Designing a minibinder against a DUF488 family protein

The target is a DUF488 family protein from Eubacteriales, and the sequence used may be only one domain of it.

Target sequence: MKNKISGKVYTASVSRIKELAEFCAEIWLITRAGKDIAGTIRVRGLSPGPALYQDYLEKWKDADPERWWPQYQARFKEELKQPEKRAALHRLWLLLREGKNVALVCFCPDYRYCHRTIVGDLLREKGVAVEEMSPLADRKERKSGEFFIQEAFNFGL

The starting design is a three-helix minibinder of 66 residues: QSLRERLIKDFLEEFEKFLDSRPLSEEKRKKLRAFRDEWIKEAEGAPEEELHMAFMQAMALAAAQA

The predicted pose of the binder on its target:
Amino acid sequence: MKNKISGKVYTASVSRIKELAEFCAEIWLITRAGKDIAGTIRVRGLSPGPALYQDYLEKWKDADPERWWPQYQARFKEELKQPEKRAALHRLWLLLREGKNVALVCFCPDYRYCHRTIVGDLLREKGVAVEEMSPLADRKERKSGEFFIQEAFNFGL
Amino acid sequence: QSLRERLIKDFLEEFEKFLDSRPLSEEKRKKLRAFRDEWIKEAEGAPEEELHMAFMQAMALAAAQA
Repeated sequence: MKNKISGKVYTASVSRIKELAEFCAEIWLITRAGKDIAGTIRVRGLSPGPALYQDYLEKWKDADPERWWPQYQARFKEELKQPEKRAALHRLWLLLREGKNVALVCFCPDYRYCHRTIVGDLLREKGVAVEEMSPLADRKERKSGEFFIQEAFNFGL
Repeated sequence: QSLRERLIKDFLEEFEKFLDSRPLSEEKRKKLRAFRDEWIKEAEGAPEEELHMAFMQAMALAAAQA
């Protein structure tokens, strides 16, 4: 029988952890640093690498995100091909195959310019149900005239 | 101005914007500023990546408390 993915992924801010704990089997904190948070598992493999994050801090965080997001997104997608990151995605995939819900949480205030959304979009391309918990996502905005390239990612799944 | 000094300045400014964006009592504002100052003190000496992550975490937790 073909593998069906019945588990769901939720992407959210850490502010939603108490709510997520009610229906997620695991809550993955996808940051490299910051204080540990009870009830979460830190998964650095799904966070930006140090070089990308340093460039963000030095060059991009105070600029208009529309100017740097495409480069950030492209670089993070290339990072996801690294063995550590592929291993983290594989572990996530196995949980989802078992029908378990998993939350991916980080500190970013705007999900549109956050690595959690890049991971979420890749999972959607593989047929995983993904829901962003930001209130901004409830507005159902569509960006007119923009095209996000949704290339298939080979996760070895 | 060093990157560290800029990160601290940005955090203080964003935190004040956050406080001004909510209908908070003076008591709640005082409590949240104490929370902010504790996070700055605890992050003293941290590498820049860790400093910025701590500040982003503090903002998210402050928002959850308000």

The site combines a target helix carrying Y53, Q54 and L57 with loops bearing V14 and S15, R32 to K35, K61 and D62, and F107 and C108. The binder faces it mainly with its third helix. All structures and binding effects described here are computed, and however plausible they seem, none has been measured. Each mutant is built on the best design so far, called the reference, and compared with it.

The first mutant combines E to D at position 42 with M to Y at position 56 and is predicted to be deleterious. In the reference, binder E42 forms a salt bridge with target K35, while binder M56 lies against target F107 and C108. Aspartate has less reach and tyrosine is bulkier and stiffer than methionine, so either could be responsible, but the mutant yields no reliable complex to inspect.

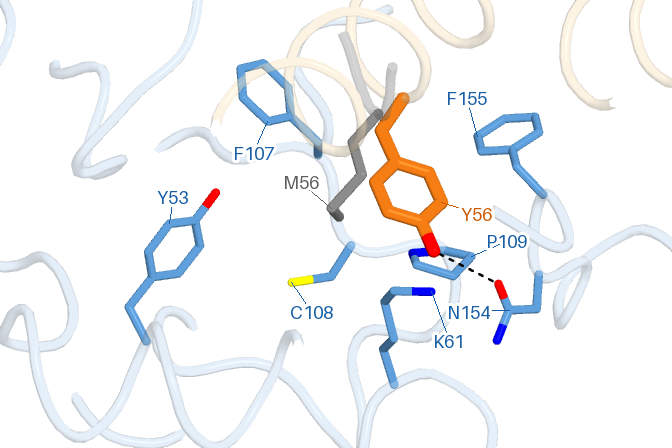
M to Y at position 56 near target F107, C108 and P109, with the old side chain gray, the new one orange and target residues blue. Here and below, any dashes link polar atoms that lie close in one sampled model; only those that persist from model to model count as bonds in the text.

Replacing A with Y at position 54 is predicted to be beneficial. The alanine, in the third helix, makes no consistent contact, whereas the tyrosine rests against target G34 and K35. A flat ring plausibly suits the exposed backbone of a glycine and the hydrocarbon stem of a lysine. The gain comes despite binder L3, L7 and E48 losing their contacts with target L57, K61 and Q54, respectively. This mutant becomes the reference.

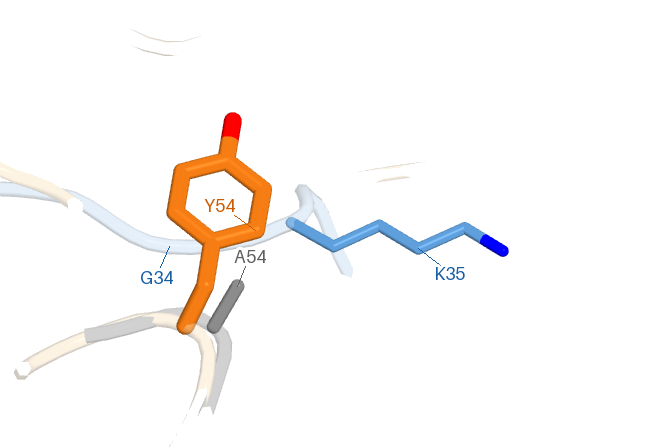
A to Y at position 54 beside target G34 and K35, with the old binder laid onto the new pose.

E to M at position 50 together with M to L at position 53 is predicted to be strongly deleterious. Binder E50 normally touches target A33, and binder M53 sits among target A33, Y53 and F107. The mutant cannot be placed with confidence, leaving open whether the lost charge or the branched leucine is at fault.

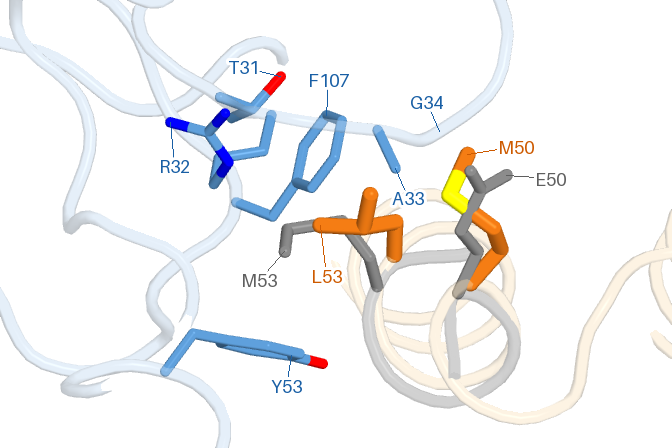
E to M at position 50 and M to L at position 53 near target R32, A33, Y53 and F107, with the mutant laid onto the earlier pose.

For R to E at position 22 with E to K at position 50, the predicted effect is deleterious. Binder R22, in a loop, only grazes target F153, while E50 meets target A33. No dependable complex emerges. A lysine at position 50 might be repelled by neighbouring target R32, though the two charge reversals cannot be separated.

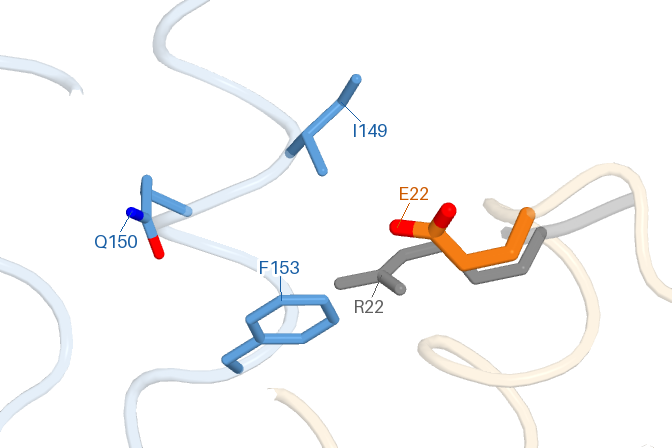
R to E at position 22 near target I149, Q150 and F153.

D to K at position 10 and E to D at position 14, both in the first helix, are predicted to be neutral. Binder D10 pairs with target K61 but also lies near the like-charged target D62; the lysine instead hydrogen bonds to the backbone of target G156. Position 14 goes from brushing G156 to contacting target F155 and G156 and bonding to the L157 backbone. These new contacts with the target's tail bring no net gain, and the reference stays.

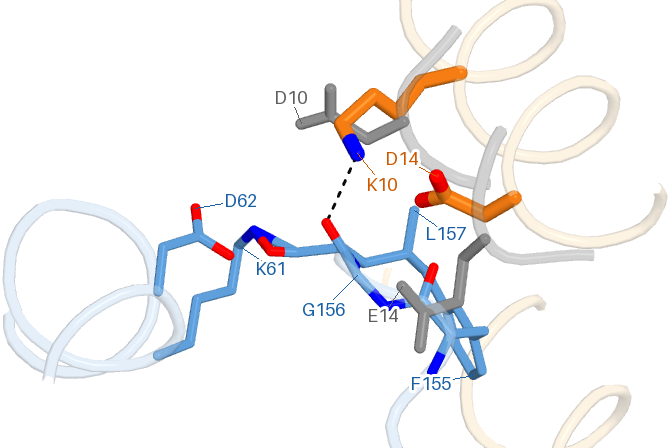
D to K at position 10 and E to D at position 14 with target K61, D62 and F155 to L157.

A neutral result is predicted for R to E at position 6 with E to D at position 49. Binder R6 lies close to the similarly charged target K61, and binder E49 only skims target Y53 and L57. Neither new side chain holds a contact, so little appears to be lost or won, and neither is kept.

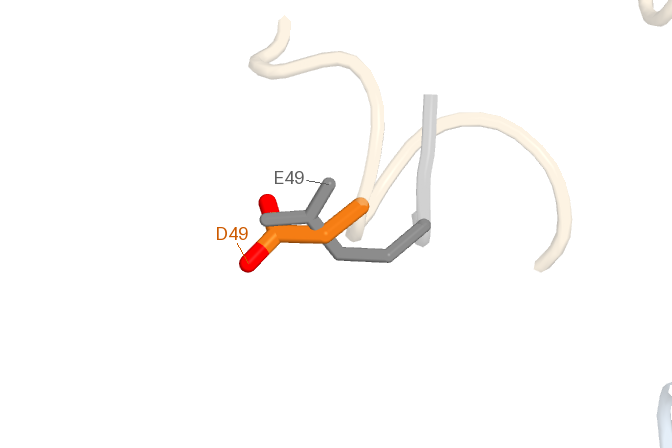
E to D at position 49, with no target residue close enough to be drawn.

The mutant with M to L at position 53 and Q to L at position 65 is predicted to be beneficial. Binder L53 keeps the methionine's partners, target A33, Y53 and F107, and position 65 is clear of the target before and after. Elsewhere, binder L61 gains contact with target V14 as binder M59 leaves target F153. Neither replacement can be credited alone, but leucine is evidently acceptable at position 53, which casts suspicion on the methionine tried earlier at position 50. Both leucines enter the reference.

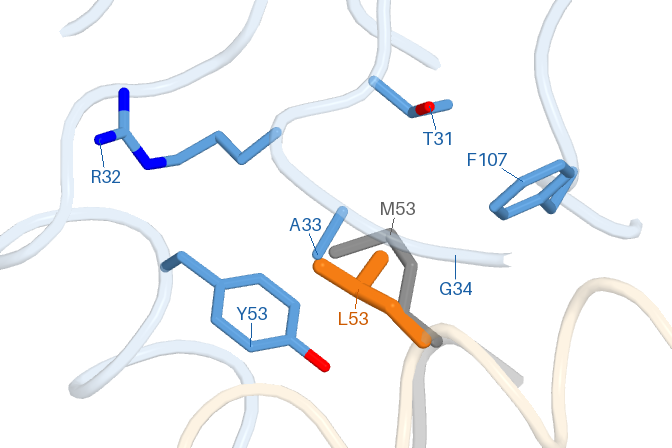
M to L at position 53 among target A33, Y53 and F107.

Returning L to M at position 53, along with M to K at position 59, is predicted to be neutral. The methionine meets the same target residues as the leucine, while the lysine gives up the contact of binder M59 with target L157. Position 53 seems to accept either hydrophobic side chain. The reference is unchanged.

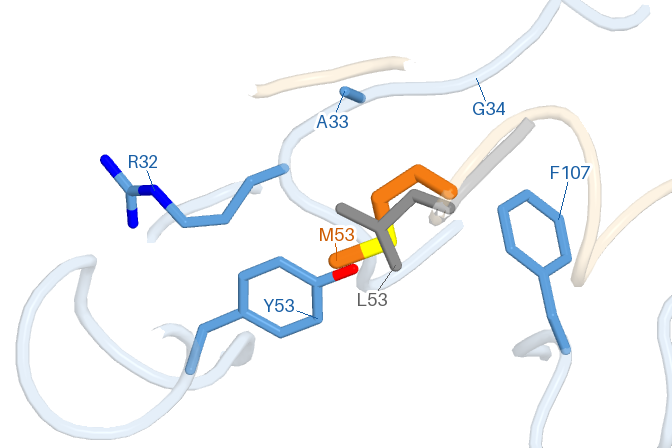
L to M at position 53 beside target A33, Y53 and F107.

L to E at position 53 with A to V at position 60 is predicted to be deleterious. The glutamate retains the leucine's partners and adds a salt bridge to target R32 and hydrogen bonds to the R32 and A33 backbone. The valine presses on target V14, S15 and F107, which the alanine only brushes. However, the binder moves, its L7 regaining target K61 and its L61 losing target V14. The cost of partly burying a charge, or crowding at position 60, may outweigh the added contacts.

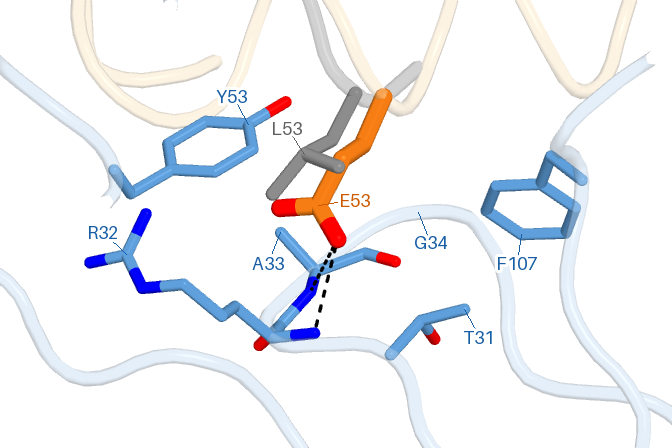
L to E at position 53 with target R32, A33, Y53 and F107.

Prediction makes E to F at position 50 with M to V at position 56 strongly deleterious. With no trustworthy complex, the old contacts are the only guide: binder E50 on target A33, and binder M56 on target F107 and C108. Phenylalanine removes a charge near target R32, and valine is shorter than methionine and less suited to a helix.

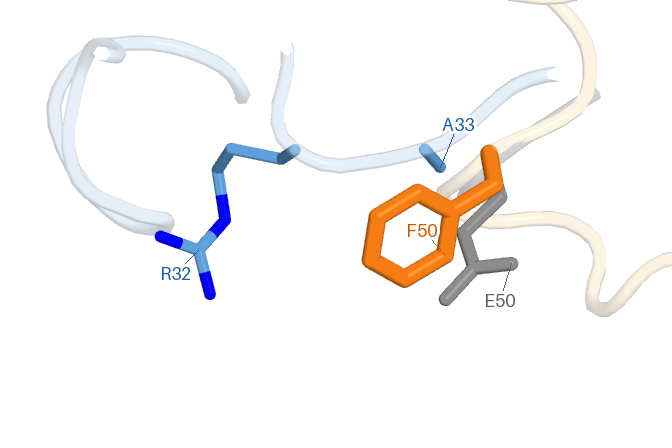
E to F at position 50 near target R32 and A33, with the mutant laid onto the earlier pose.

A to G at position 60 and L to I at position 61 are together predicted to be strongly deleterious. Of the alanine's light contacts with target S13, V14, S15 and F107, glycine keeps only S15, and isoleucine loses the leucine's hold on target V14. The end of the third helix thus covers less of the target, and glycine may also loosen the helix.

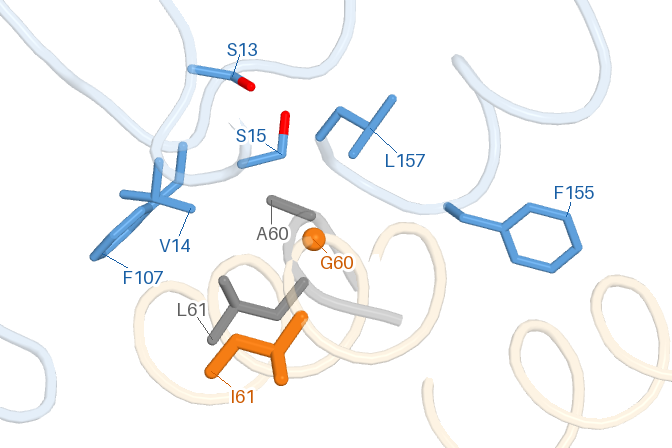
A to G at position 60 and L to I at position 61 near target S13, V14, S15 and F107.

The combination of E to G at position 42, Q to T at position 57 and L to I at position 61 is predicted to be neutral. The binder adopts a different pose. Position 42 all but leaves target K35. Binder Q57 lies against target K35 and F107 and bonds to the K35 backbone, whereas the threonine bonds to target Y53; position 61 trades target V14 for F148. The tie therefore says little about these replacements in the original pose, and none is kept.

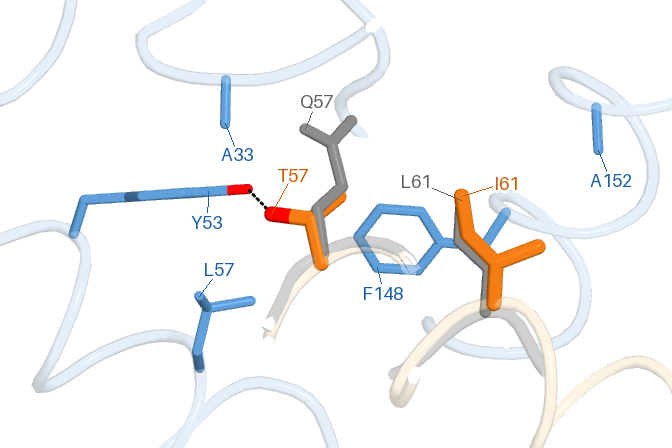
Q to T at position 57 and L to I at position 61 near target Y53 and F148, with the old binder laid onto the new pose.

With E to Y at position 14 and A to P at position 60, the mutant is predicted to be deleterious. The tyrosine reaches target F155, where the glutamate only skims G156 and L157. The proline keeps the alanine's faint contacts except target V14, and as the binder shifts, its Q57 picks up target G34. Proline lacks the backbone hydrogen a helix needs, so distortion of the third helix is a plausible cause.

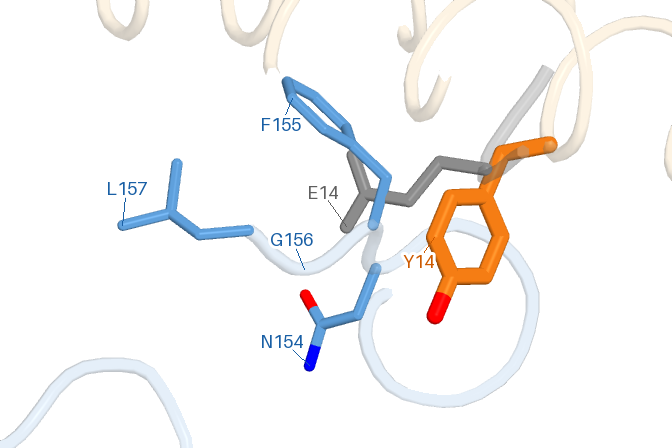
E to Y at position 14 beside target F155, G156 and L157.

R to S at position 22, E to P at position 50 and Q to R at position 57 are predicted to be strongly deleterious as a set. The mutant has no credible placement. Binder R22 has no stable partner to lose, but proline displaces E50 from target A33, and arginine puts a large positive group where Q57 bonds to the backbone of target K35. Either of those could disrupt the interface.

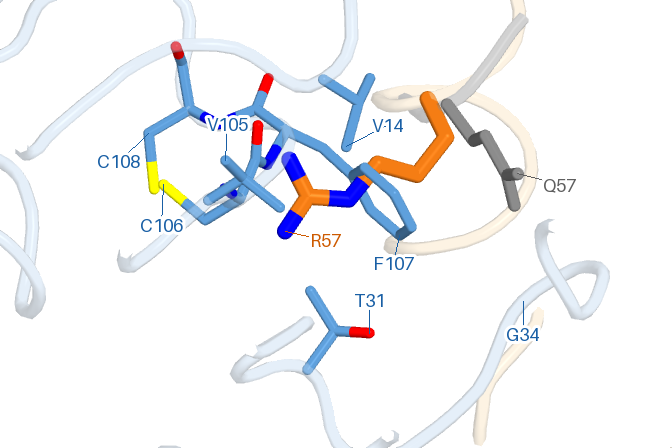
Q to R at position 57 near target V14, G34 and F107, with the mutant laid onto the earlier pose.

Pairing L to M at position 53 with Y to T at position 54 has a strongly deleterious predicted effect, and no reliable complex forms. Methionine has already been tolerated against target A33, Y53 and F107, so threonine is the likelier cause. It is probably too short to cover target G34 and K35 as the tyrosine does, and it favours a helix less than the original alanine.

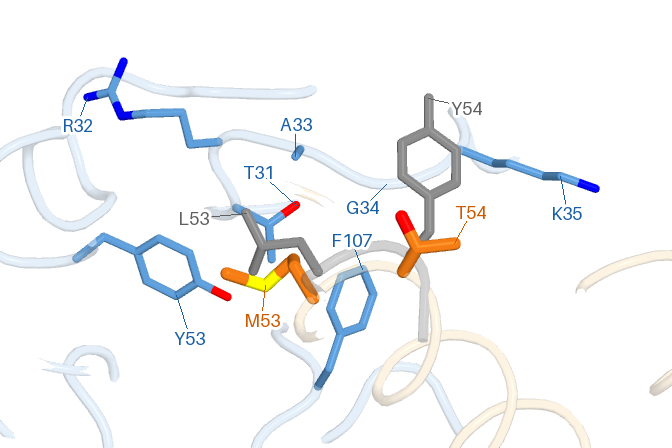
L to M at position 53 and Y to T at position 54 near target A33, G34, K35 and F107.

Q to V at position 57 with A to T at position 64 is predicted to be strongly deleterious. Valine cannot make the glutamine's hydrogen bond to the target K35 backbone, and threonine adds bulk where binder A64 just reaches target S15. Both branch close to the backbone, which may strain the helix, but the complex is too uncertain to confirm either explanation.

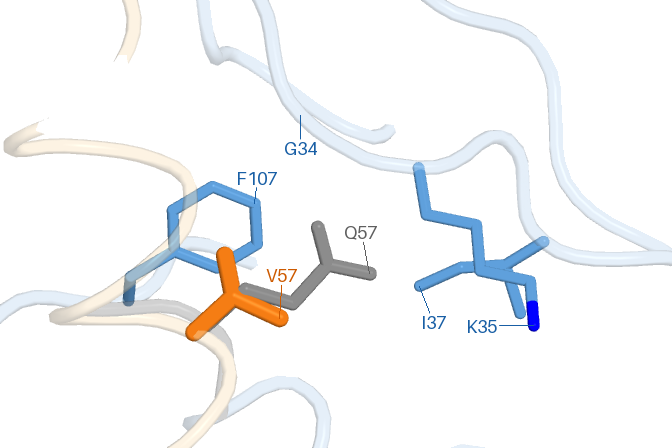
Q to V at position 57 near target G34, K35 and F107, with the mutant laid onto the earlier pose.

The mutant carrying E to R at position 13, F to L at position 18 and E to D at position 49 is predicted to be beneficial. Positions 13 and 18, in the first helix, have no lasting target contact in either form. Binder E49 grazes target Y53 and Q54, and the aspartate only Y53. The binder shifts, but the contacts do not explain the gain. All three replacements are carried forward.

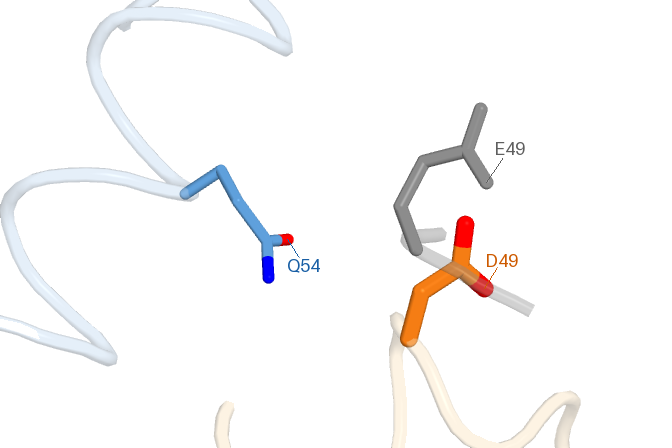
E to D at position 49 near target Q54.

A beneficial effect is predicted for W to Y at position 39 with L to Q at position 53. The tyrosine, in the second helix, lies on target K35 as the tryptophan does. The glutamine keeps the leucine's contacts with target A33, Y53 and F107 and hydrogen bonds to the R32 and A33 backbone. It makes these bonds without the charge of the earlier glutamate, which may be an advantage, although neither is tested alone. As the pose adjusts, binder E38 takes over the salt bridge to target K35 from E42, and binder E48 regains target Q54, while binder H52 and Q57 leave target K61 and F107, respectively. This is the new reference.

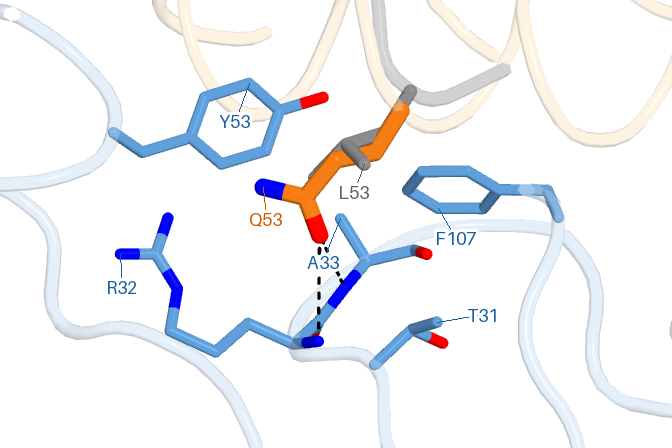
L to Q at position 53 with target R32, A33, Y53 and F107.

F to G at position 35 and L to A at position 51 are predicted to be beneficial. Neither position, in the second and third helices respectively, engages the target before or after, so the effect is presumably indirect, perhaps letting the helices settle differently. In the shifted pose, binder Y39 bonds to the backbone of target F153, binder L61 meets that residue, and binder Q57 returns to target F107. Binder E38, Q53 and Y54 lose contacts with target K35, F107 and A33, respectively. Both replacements are kept.

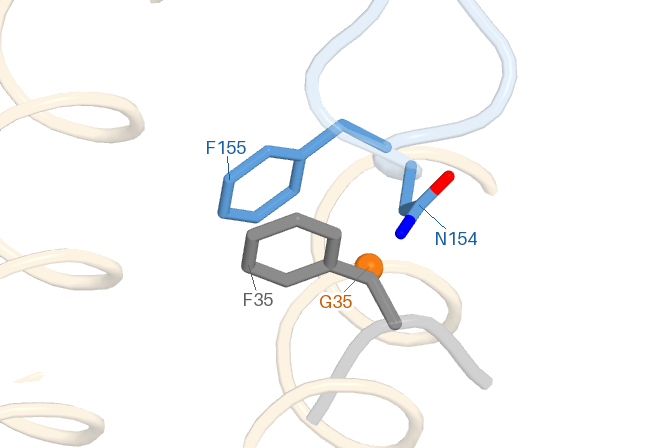
F to G at position 35 near target N154 and F155.

This last mutant is the best design overall, with a confidently modelled interface and a large predicted improvement over the start. It carries R13, L18, G35, Y39, D49, A51, Q53, Y54 and L65.

Final sequence: QSLRERLIKDFLREFEKLLDSRPLSEEKRKKLRAGRDEYIKEAEGAPEDEAHQYFMQAMALAAALA

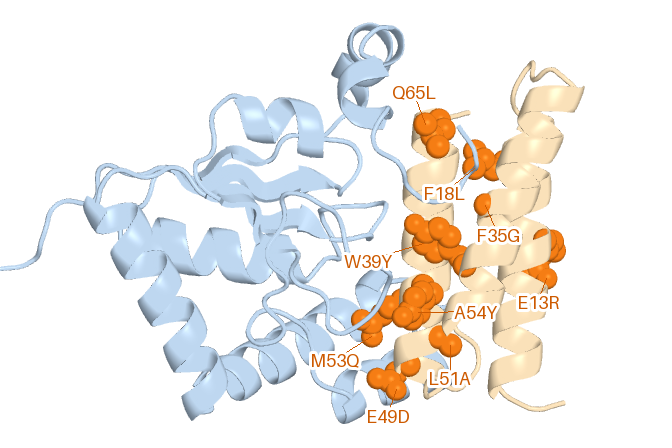
The final complex, with the target pale blue, the binder pale orange and side chains that differ from the start as orange spheres.

The predictions favor a third helix that follows the target loop from R32 to K35. An aromatic ring at binder position 54, covering target G34 and K35, is the only gain traced to a single replacement. Position 53 accepts methionine or leucine, and the best design uses glutamine to bond to the target backbone. Glutamine at position 57 does the same at target K35. Acidic binder residues suit the target's positive charges: D49 and E50 pair with R32, E42 with K35, and D10 with K61, though that last pairing appears dispensable. Binder H52 bonds to target Y53, M56 and a small A60 cover target F107, and L61, L65 and Y39 extend the interface over target V14, I149 and F153.

The predictions argue against giving up binder E50 or M56, putting glycine or proline at position 60, placing a charge at position 53, or using threonine at position 54 or valine or arginine at position 57. Each of these is seen only alongside other replacements, so the cautions are provisional. Added contacts alone do not ensure a better predicted complex, and positions away from the target deserve attention because they may change how the binder sits.